# A nanobody against a Bacillaceae thioredoxin

The surface this nanobody covers on thioredoxin from Bacillaceae consists of two helices and the neighbouring edge of a β-sheet, with its adjoining loop. Everything said here about structures and binding comes from computed predictions, not from measurement.

Target sequence: MIDLSKEDIARFISTEKTGLIYFYTPICGTCQMASKMLEVVAQLTPTIKIGKADLNYMPELAKQFEVISVPCLLIIKDGVIVEKVFAFHSVLFLQDKVNQHLL

Starting nanobody: QVQLQESGGGLVMTGGSLRLSCAVSGRTSSLDRMAWFRQAPGKEREFVSGMWLISGLTYSADSVKDRFTISRDKTKNTVYLQMNSLKPEDTAVYYCAAARPSPGITGLRPELMNYWGQGTQVTVSS

In silico complex, binder last:
């Protein structure tokens, strides 16, 4: 997964990109497992861009994107947030979400 | 309703600076994005710079990002465009635009904007 700055996120939305943005913080207990699941999804779907963003460095984006908890996955198609996922469940669950919206 | 009024346009020499203002009136609490666009004669309207109002996050087109800065004065309900190092190719009518929140829609394209100002002319002479 690629590390995203605030500027990367703004460009991603403004240029109508498609992919996944994963929000986390280092103190988030469940984010380790969520990150492992997303690394597997990234290997299974190499054509889909997956980036991660540390909300500690961009806390204002939590309010903007209504990230009420972490981990949080934004599924983005052509700059539009088509789904926001807080409960990751499994690799298969996440893969199904990618297939449903993006493939 | 929301009304937008641009001001600060005019004639300036190459290398000069101007600050455009966009005064917002009406039900301003219903907006989540504001942006500047411009249209030169014979060309389509193009994005210049924009702001997500909740976060204060900004984004500017590559052609202007080192020269133009968008900012906001919340107390005056006013958004500004500081334009420095102006070039003749910056000559255009500049428009202020604003958008209401809509589920999942957070972009800055002109078709996503709900409100538009009347425009202010900027002319950069050599």
């Amino acid at each position: 997964m690629i590390d995203l700055s605030k500027e990367d996120i703004a460009r991603f939305i403004s240029t109508e990109k498609t992919g996944l943005i994963y929000f986390y913080t280092p103190i988030c207990g469940t984010c380790q497992m969520a990150s492992k699941m997303l690394e597997v999804v990234a290997q299974l779907t190499p054509t889909i861009k997956i980036g991660k963003a540390d909300l500690n460095y961009m806390p204002e984006l939590a309010k903007q994107f209504e990230v009420i908890s972490v981990p949080c996955l934004l599924i983005i198609k052509d700059g539009v947030i088509v789904e926001k996922v807080f409960a990751f469940h499994s690799v298969l669950f996440l893969q199904d979400k990618v297939n449903q919206h993006l493939l | 309703q929301v009304q937008l009024q641009e001001s600060g346009g005019g004639l300036v020499m190459t290398g000069g600076s101007l600050r455009l203002s966009c005064a917002v009136s009406g039900r301003t609490s219903s907006l989540d994005r504001m942006a500047w666009f411009r249209q030169a004669p014979g060309k389509e309207r193009e994005f210049v710079s924009g702001m997500w109002l909740i976060s204060g996050l900004t984004y500017s087109a590559d052609s202007v990002k080192d020269r133009f800065t968008i900012s906001r004065d919340k107390t005056k309900n006013t958004v500004y465009l500081q334009m420095n190092s102006l070039k003749p190719e910056d000559t255009a009518v500049y428009y202020c635009a604003a958008a209401r929140p809509s589920p999942g829609i957070t972009g800055l394209r002109p078709e996503l904007m709900n409100y538009w100002g009347q425009g202010t002319q900027v002319t950069v002479s050599s």

Numbering runs sequentially along each chain, without an antibody scheme. At the start, the binder's CDR2 lies across both helices, meeting target Ala10, Arg11 and Ser14 on one and Glu60, Lys63 and Gln64 on the other. CDR3 reaches target Ile13, Glu16 and the strand residue Ile81. Each candidate alters the reference, the best design so far, and is compared with it.

Candidate 1. Thr106Leu, in CDR3, is predicted to improve binding. The threonine rests against target Ile13, whereas the leucine packs against target Phe65. A longer, wholly nonpolar side chain probably suits this hydrophobic area between the helices and the sheet. The change is kept, and this design becomes the reference.

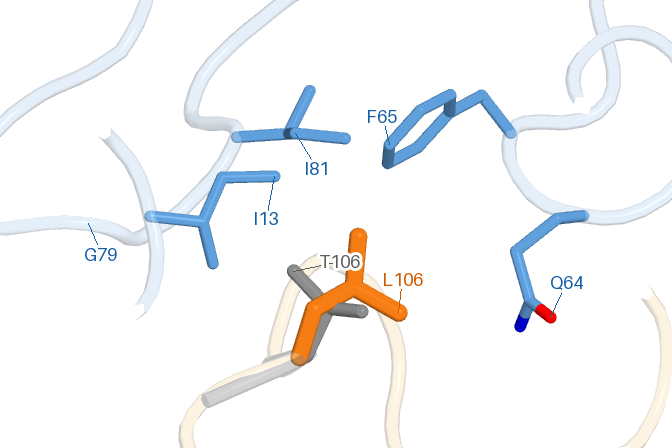
Thr106Leu near target Ile13, Phe65 and Ile81, with the old side chain gray, the new one orange and target residues blue. Throughout, dashed lines are the polar contacts of just the one model drawn; the description keeps to bonds found in a majority of the models.

Candidate 2. With Gly104Pro, Leu106Trp, Gly107Glu and Arg109Asp together in CDR3, predicted affinity is much lower. No reliable complex emerges, so explanations are tentative. Proline lacks the amide hydrogen that Gly104 may use in its backbone bond to target Ile81, and aspartate puts a negative charge where arginine pairs with target Glu16. The reference stands.

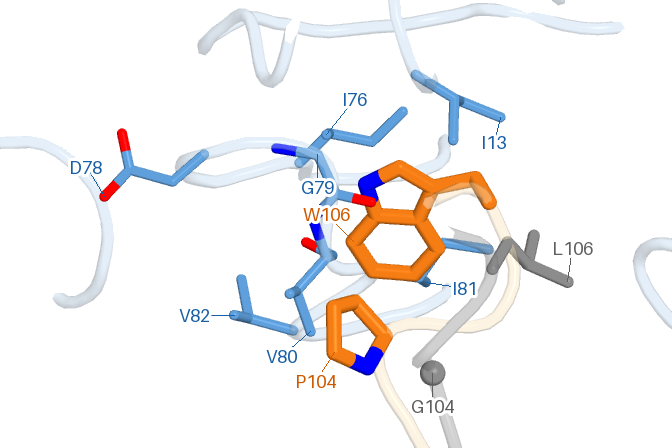
Leu106Trp and Gly104Pro, laid onto the earlier design's pose, near target Ile13, Ile76 and Ile81.

Candidate 3. Asp32Asn, Ser55Arg, Ile105Arg and Leu108Phe, spread over all three CDRs, send computed binding far down. The binder cannot be placed with confidence. Of the replaced residues, only Ser55 is closely engaged, packing against target Glu60 and Gln64 and hydrogen bonding to the latter. That makes it a suspect, though this candidate cannot separate the changes. All are dropped.

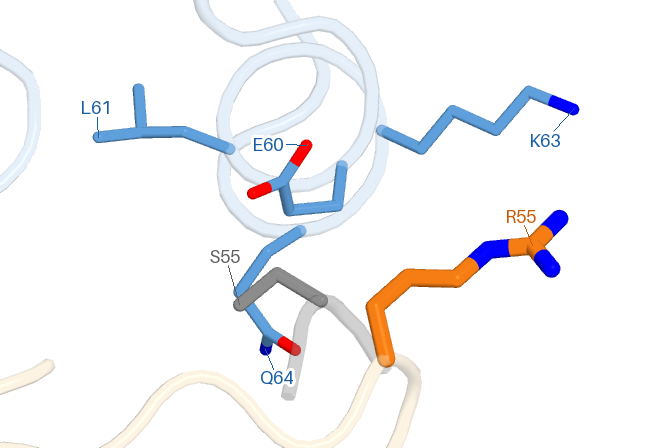
Ser55Arg beside target Glu60, Leu61, Lys63 and Gln64.

Candidate 4. Leu53Phe, in CDR2, gives weaker predicted binding. Both side chains only graze target Gln64. Elsewhere, binder Glu111 comes near the like-charged target Glu16, which may be unfavorable, but the contacts at position 53 do not explain the loss. Leucine stays.

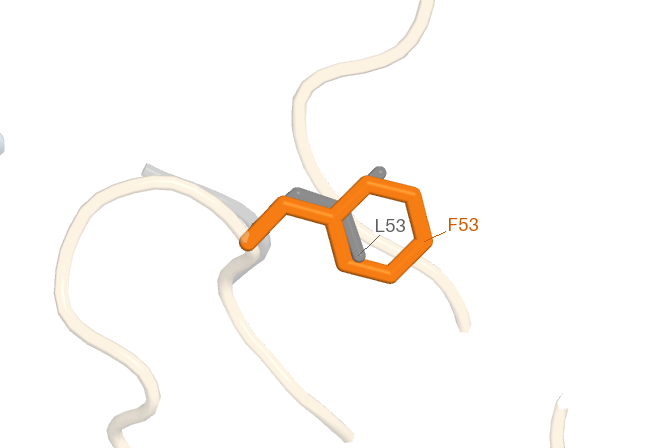
Leu53Phe, with no target residue close enough to be drawn.

Candidate 5. The combination of Asp32Gly, Tyr59Asn, Ile105Met and Gly107Ala scores far below the reference. In CDR2, Asn59 gains a hydrogen bond to target Ser14 but gives up the tyrosine's packing on target Arg11. Binder Gly32 has no lasting contact, and binder Ile54 loses a backbone hydrogen bond to target Gln64. Ala107 now touches target Glu16, while Met105 remains peripheral. The losses along the helices plausibly outweigh the gains, and the set is discarded.

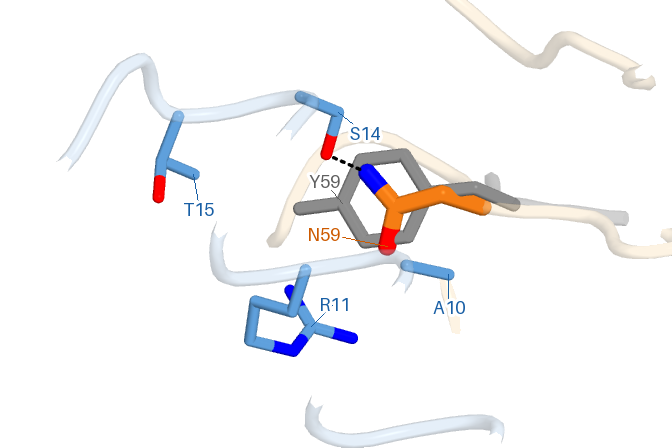
Tyr59Asn beside target Ala10, Arg11, Ser14 and Thr15.

Candidate 6. Gly107Arg, in CDR3, leaves predicted affinity about the same. Glycine only brushes target Ile13, while arginine lies against target Glu16, Gly79 and Val80 and hydrogen bonds to the backbone of target Asp78. The cost of ordering a long, flexible side chain may cancel what these contacts offer. The reference keeps its glycine.

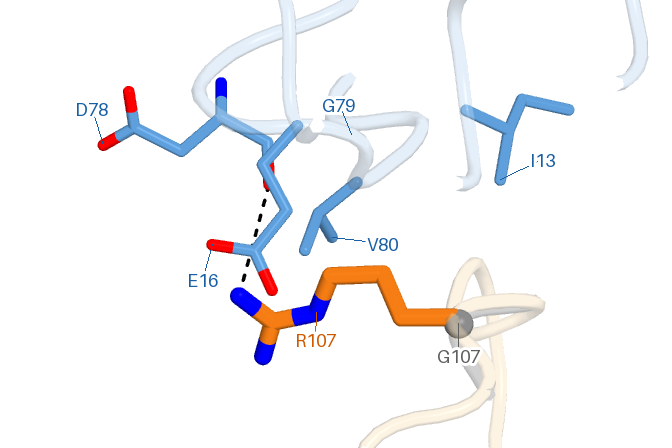
Gly107Arg near target Glu16, Asp78, Gly79 and Val80.

Candidate 7. For Gly104Trp, also in CDR3, computed binding goes down. The backbone bond to target Ile81 survives, and the indole adds packing on target Ile81 and Glu83. Further contacts appear between binder Asp32 and target Gln64, binder Leu106 and target Ile76, and binder Gly107 and target Gly79. These gains do not account for the result; perhaps the loop is more comfortable with a flexible glycine. The change is not kept.

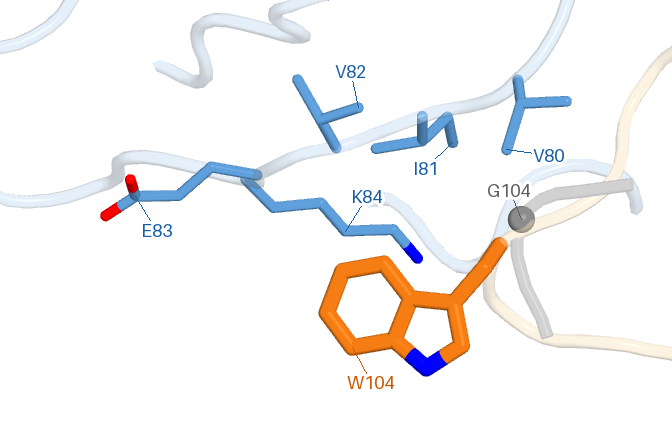
Gly104Trp alongside target Val80, Ile81 and Glu83.

Candidate 8. Tyr59Pro, in CDR2, is predicted to impair binding severely. Proline still meets target Ala10 and Ser14 but does not reach Arg11, and binder Ser55 loses a hydrogen bond to target Gln64. Besides removing the aromatic surface, proline probably distorts the backbone that supports CDR2. Tyrosine is retained.

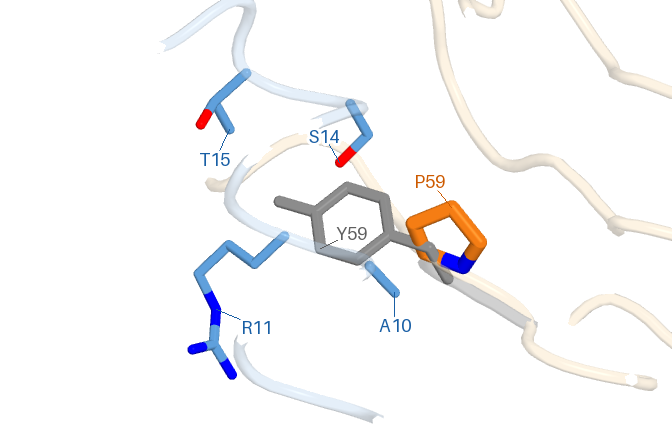
Tyr59Pro beside target Ala10, Arg11 and Ser14.

Candidate 9. Ile54Asp in CDR2, joined by Gly104Leu, Gly107Trp and Arg109Lys in CDR3, makes predicted binding much weaker. The modelled pose is too uncertain to yield contacts. Aspartate replaces nonpolar packing on target Lys63 and Gln64 with a charge, and two glycines near the sheet edge acquire bulk. Any of these could contribute, and none is carried forward.

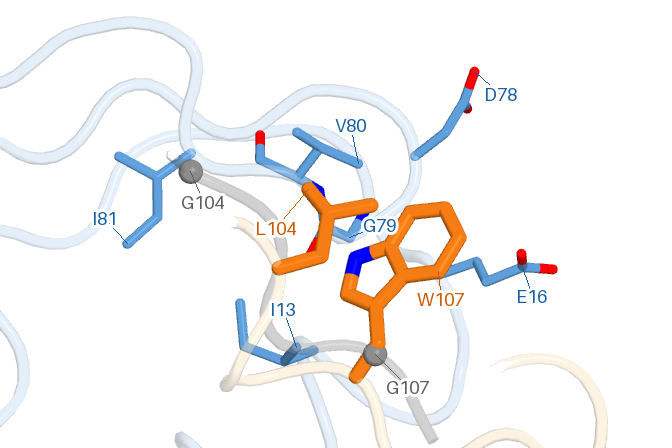
Gly107Trp and Gly104Leu near target Ile13, Gly79, Val80 and Ile81.

Candidate 10. Predicted affinity is lower with Tyr59Ser. Serine touches target Ala10 and hydrogen bonds to Ser14, but the tyrosine's packing on Arg11 and Ser14 is gone. Asparagine, proline and serine all fail to cover target Arg11, which suggests that a broad ring on this helix is worth more than a small polar contact. The reference is unchanged.

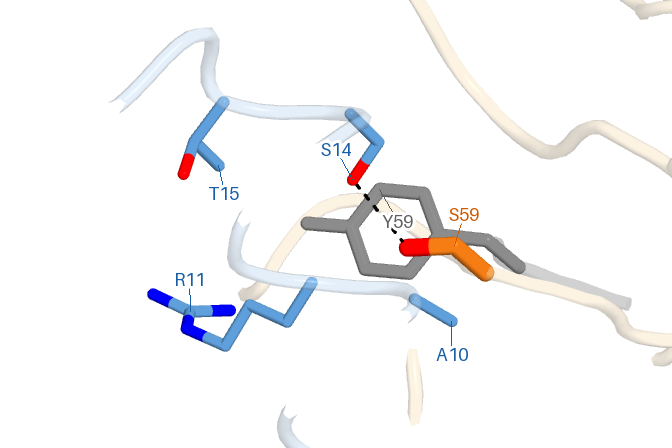
Tyr59Ser beside target Ala10, Arg11 and Ser14.

Candidate 11. Ser55Arg, this time alone, scores far below the reference. As in candidate 3, no trustworthy pose is found, and this change by itself is enough to produce that result. Although target Glu60 offers an opposite charge, serine sits close against it and Gln64, probably leaving too little room for arginine. The change is rejected.

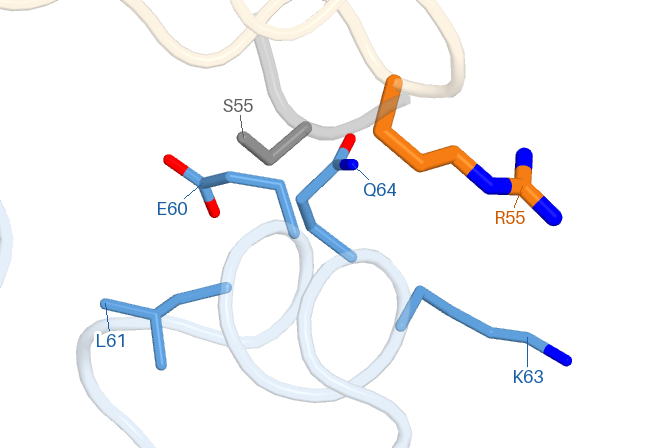
Ser55Arg near target Glu60, Lys63 and Gln64.

Candidate 12. With Ile54Gln in CDR2, computed binding goes down sharply. Isoleucine packs against target Lys63 and Gln64 and makes a backbone hydrogen bond to Gln64, whereas glutamine only skims both. A compact, branched side chain seems to fit the carbon-rich stems of these polar residues better than a flexible amide does. New packing of binder Ile105 on target Val80 does not compensate, and Ile54 stays.

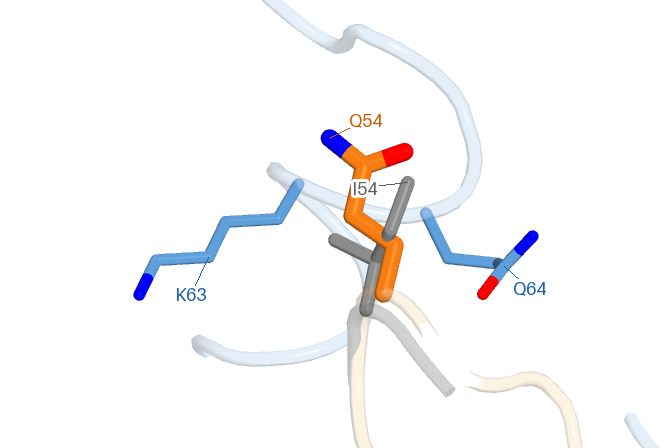
Ile54Gln next to target Lys63 and Gln64.

Candidate 13. Leu106Trp, taken singly, gives much weaker predicted binding. The indole keeps the leucine's contact with target Phe65 and adds target Gln64 and Ile81. It touches more, yet is probably too large to settle into this site without displacing the loop. Hydrophobic character alone appears insufficient, and leucine remains in the reference.

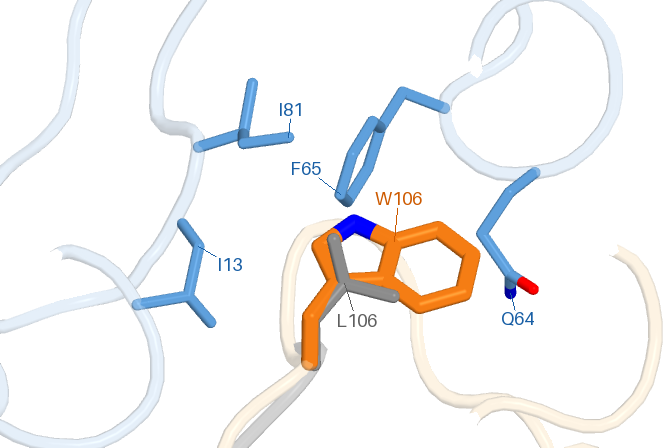
Leu106Trp among target Ile13, Gln64, Phe65 and Ile81.

Candidate 14. Arg109Tyr, in CDR3, is predicted to impair binding greatly. The salt bridge to target Glu16 gives way to packing on target Ser14 and Glu16 and hydrogen bonds to the backbone of Ile13 and Glu16. The lost charge pair is one possible cause; another is that a rigid ring lodged here holds CDR3 in a poorer position. The change is set aside.

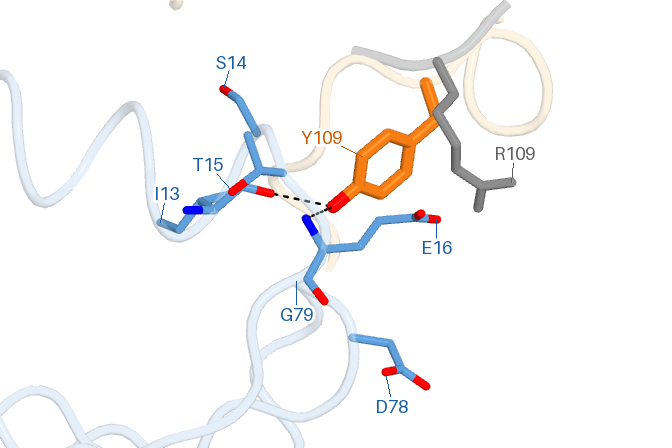
Arg109Tyr near target Ile13, Ser14 and Glu16.

Candidate 15. When Ser55Ala in CDR2 accompanies Ile105Val, Leu106Ile and Arg109Gly in CDR3, predicted affinity is higher. Where leucine meets only target Phe65, Ile106 nestles among target Ile13, Phe65, Ile76 and Ile81. The backbones of binder Ile106 and Gly107 hydrogen bond to target Gly79, and Val105 now packs on target Val80. Ala55 gives up the serine hydroxyl but retains its packing and its backbone bond to target Gln64, to which binder Asp32 also bonds. Binder Leu57 loses touch with target Leu61.

Gly109 makes no steady contact, so the salt bridge to Glu16 is dispensable in this setting, and its loss may not be the whole explanation for candidate 14. A closer CDR3 fit is a likely source of the gain, though no single change can be credited. All four enter the new reference.

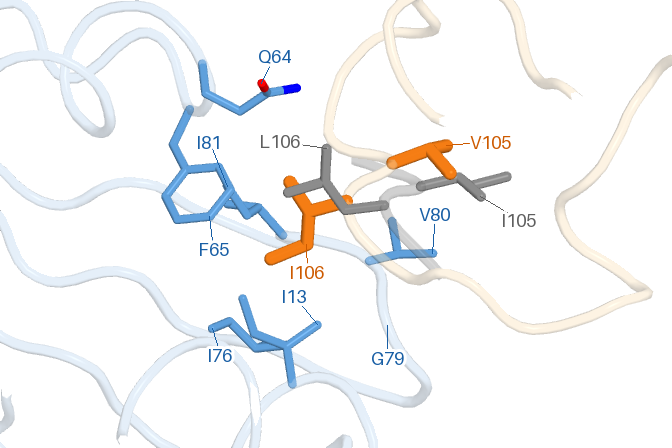
Leu106Ile and Ile105Val among target Ile13, Phe65, Ile76, Val80 and Ile81.

Candidate 16. Ile54Gly, Ala55Gly and Leu57Ile in CDR2, with Leu108Tyr in CDR3, score far below this reference. The prediction settles on no dependable arrangement. The two glycines remove side chains that pack on target Glu60, Lys63 and Gln64 and probably loosen the loop, though the other changes may contribute. None is adopted.

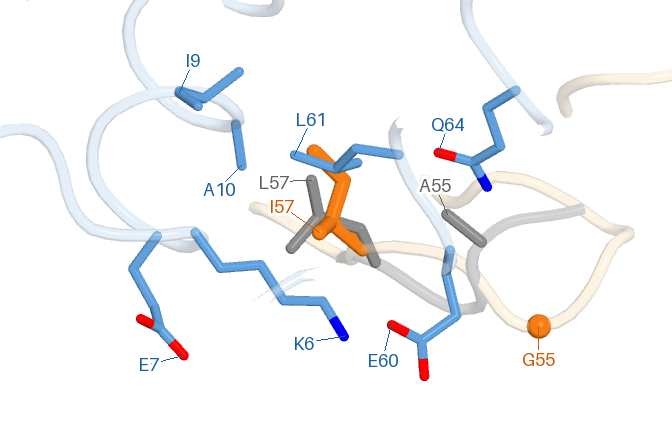
Leu57Ile and Ala55Gly near target Lys6, Ala10, Glu60 and Gln64.

Candidate 17. Computed binding goes far down with Asp32Gly, Ala55Pro, Leu57Gly and Gly107Gln. Again the binder's placement is uncertain. In the reference, binder residues 32, 55 and 107 make backbone hydrogen bonds to target Gln64 or Gly79, and Leu57 covers target Lys6 and Ala10. Altered backbone preferences and lost packing could both be responsible. The reference holds.

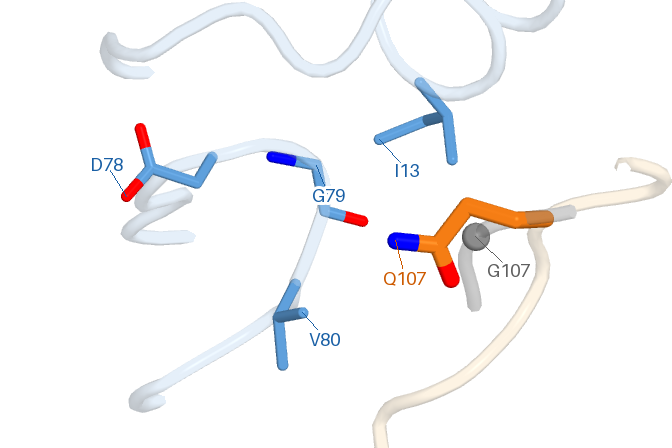
Gly107Gln near target Ile13, Asp78, Gly79 and Val80.

Candidate 18. For Ile54Leu, Leu57Asn, Gly107Ser and Leu112Val, predicted binding is much weaker. No convincing complex is obtained. The changes look modest, but they reshape the contact with target Lys63 and Gln64, put a polar group by target Ala10 and alter both residue 107 and residue 112 next to target Gly79. Their effects cannot be separated, and all are discarded.

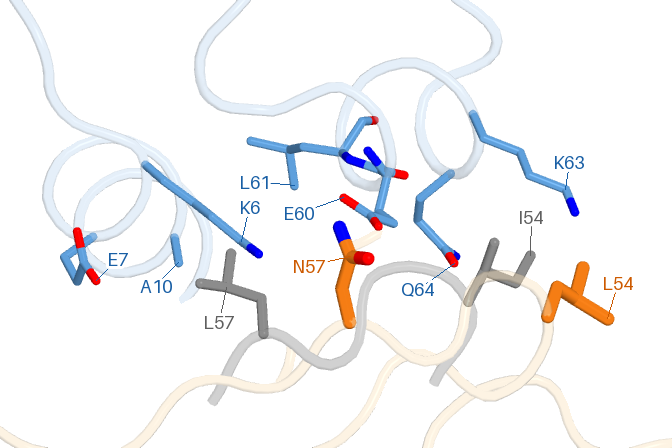
Leu57Asn and Ile54Leu near target Lys6, Ala10, Lys63 and Gln64.

Candidate 19. Ile54Thr, Leu57Val, Gly104Gln and Leu112Phe together are predicted to impair binding. Thr54, branched like isoleucine, preserves the contacts with target Lys63 and Gln64, and Gln104 keeps the backbone bond to target Ile81. Phe112 extends from target Gly79 to Val80, and binder Ala55 gains target Leu61. The shorter Val57, however, holds target Lys6 but loses Ala10, a possible cause that is not tested alone. The set is not kept.

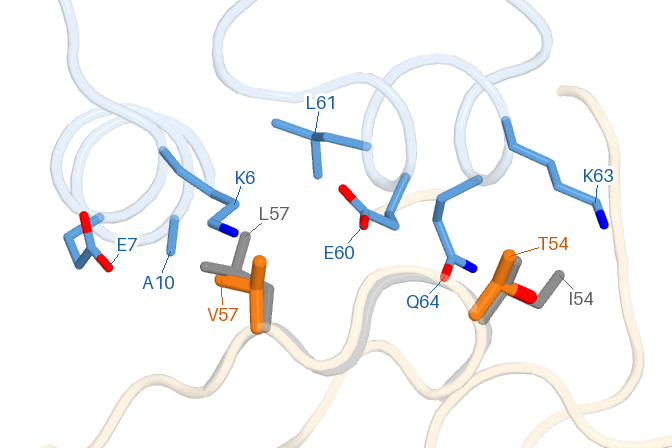
Ile54Thr and Leu57Val near target Lys6, Ala10, Lys63 and Gln64.

The best design overall is candidate 15, which differs from the start by Ser55Ala, Ile105Val, Thr106Ile and Arg109Gly. Its predicted binding is far stronger than that of the starting nanobody, and its interface is modelled with confidence.

Final nanobody: QVQLQESGGGLVMTGGSLRLSCAVSGRTSSLDRMAWFRQAPGKEREFVSGMWLIAGLTYSADSVKDRFTISRDKTKNTVYLQMNSLKPEDTAVYYCAAARPSPGVIGLGPELMNYWGQGTQVTVSS

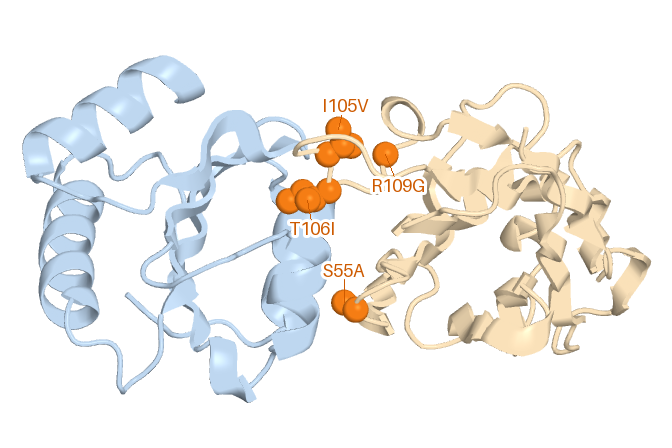
The whole final complex, with the target pale blue, the binder pale orange and the side chains that differ from the start as orange spheres.

Against this target, the predictions favor a medium-sized aliphatic residue at binder position 106, isoleucine in the best design, fitted among target Ile13, Phe65, Ile76 and Ile81. Around it, CDR3 follows the sheet edge, with Gly104, Ile106 and Gly107 bonding backbone to backbone with target Ile81 and Gly79. Val105 and Leu112 add nonpolar packing on target Val80 and Gly79.

On the helices, they favor branched Ile54 and a small residue at 55, which surround target Gln64 together with binder Trp52 and Asp32. Leu57 covers target Lys6 and Ala10, and aromatic Tyr59 spans target Ala10, Arg11 and Ser14. Framework Asp62 forms a salt bridge with target Arg11, although neither it nor Trp52 is varied.

The predictions disfavor tryptophan at binder position 104 or 106, arginine at 55, glutamine at 54, phenylalanine at 53, tyrosine at 109, and a small residue or proline at 59. On this surface they favor side chains of the appropriate size and shape over those that simply touch more of the target.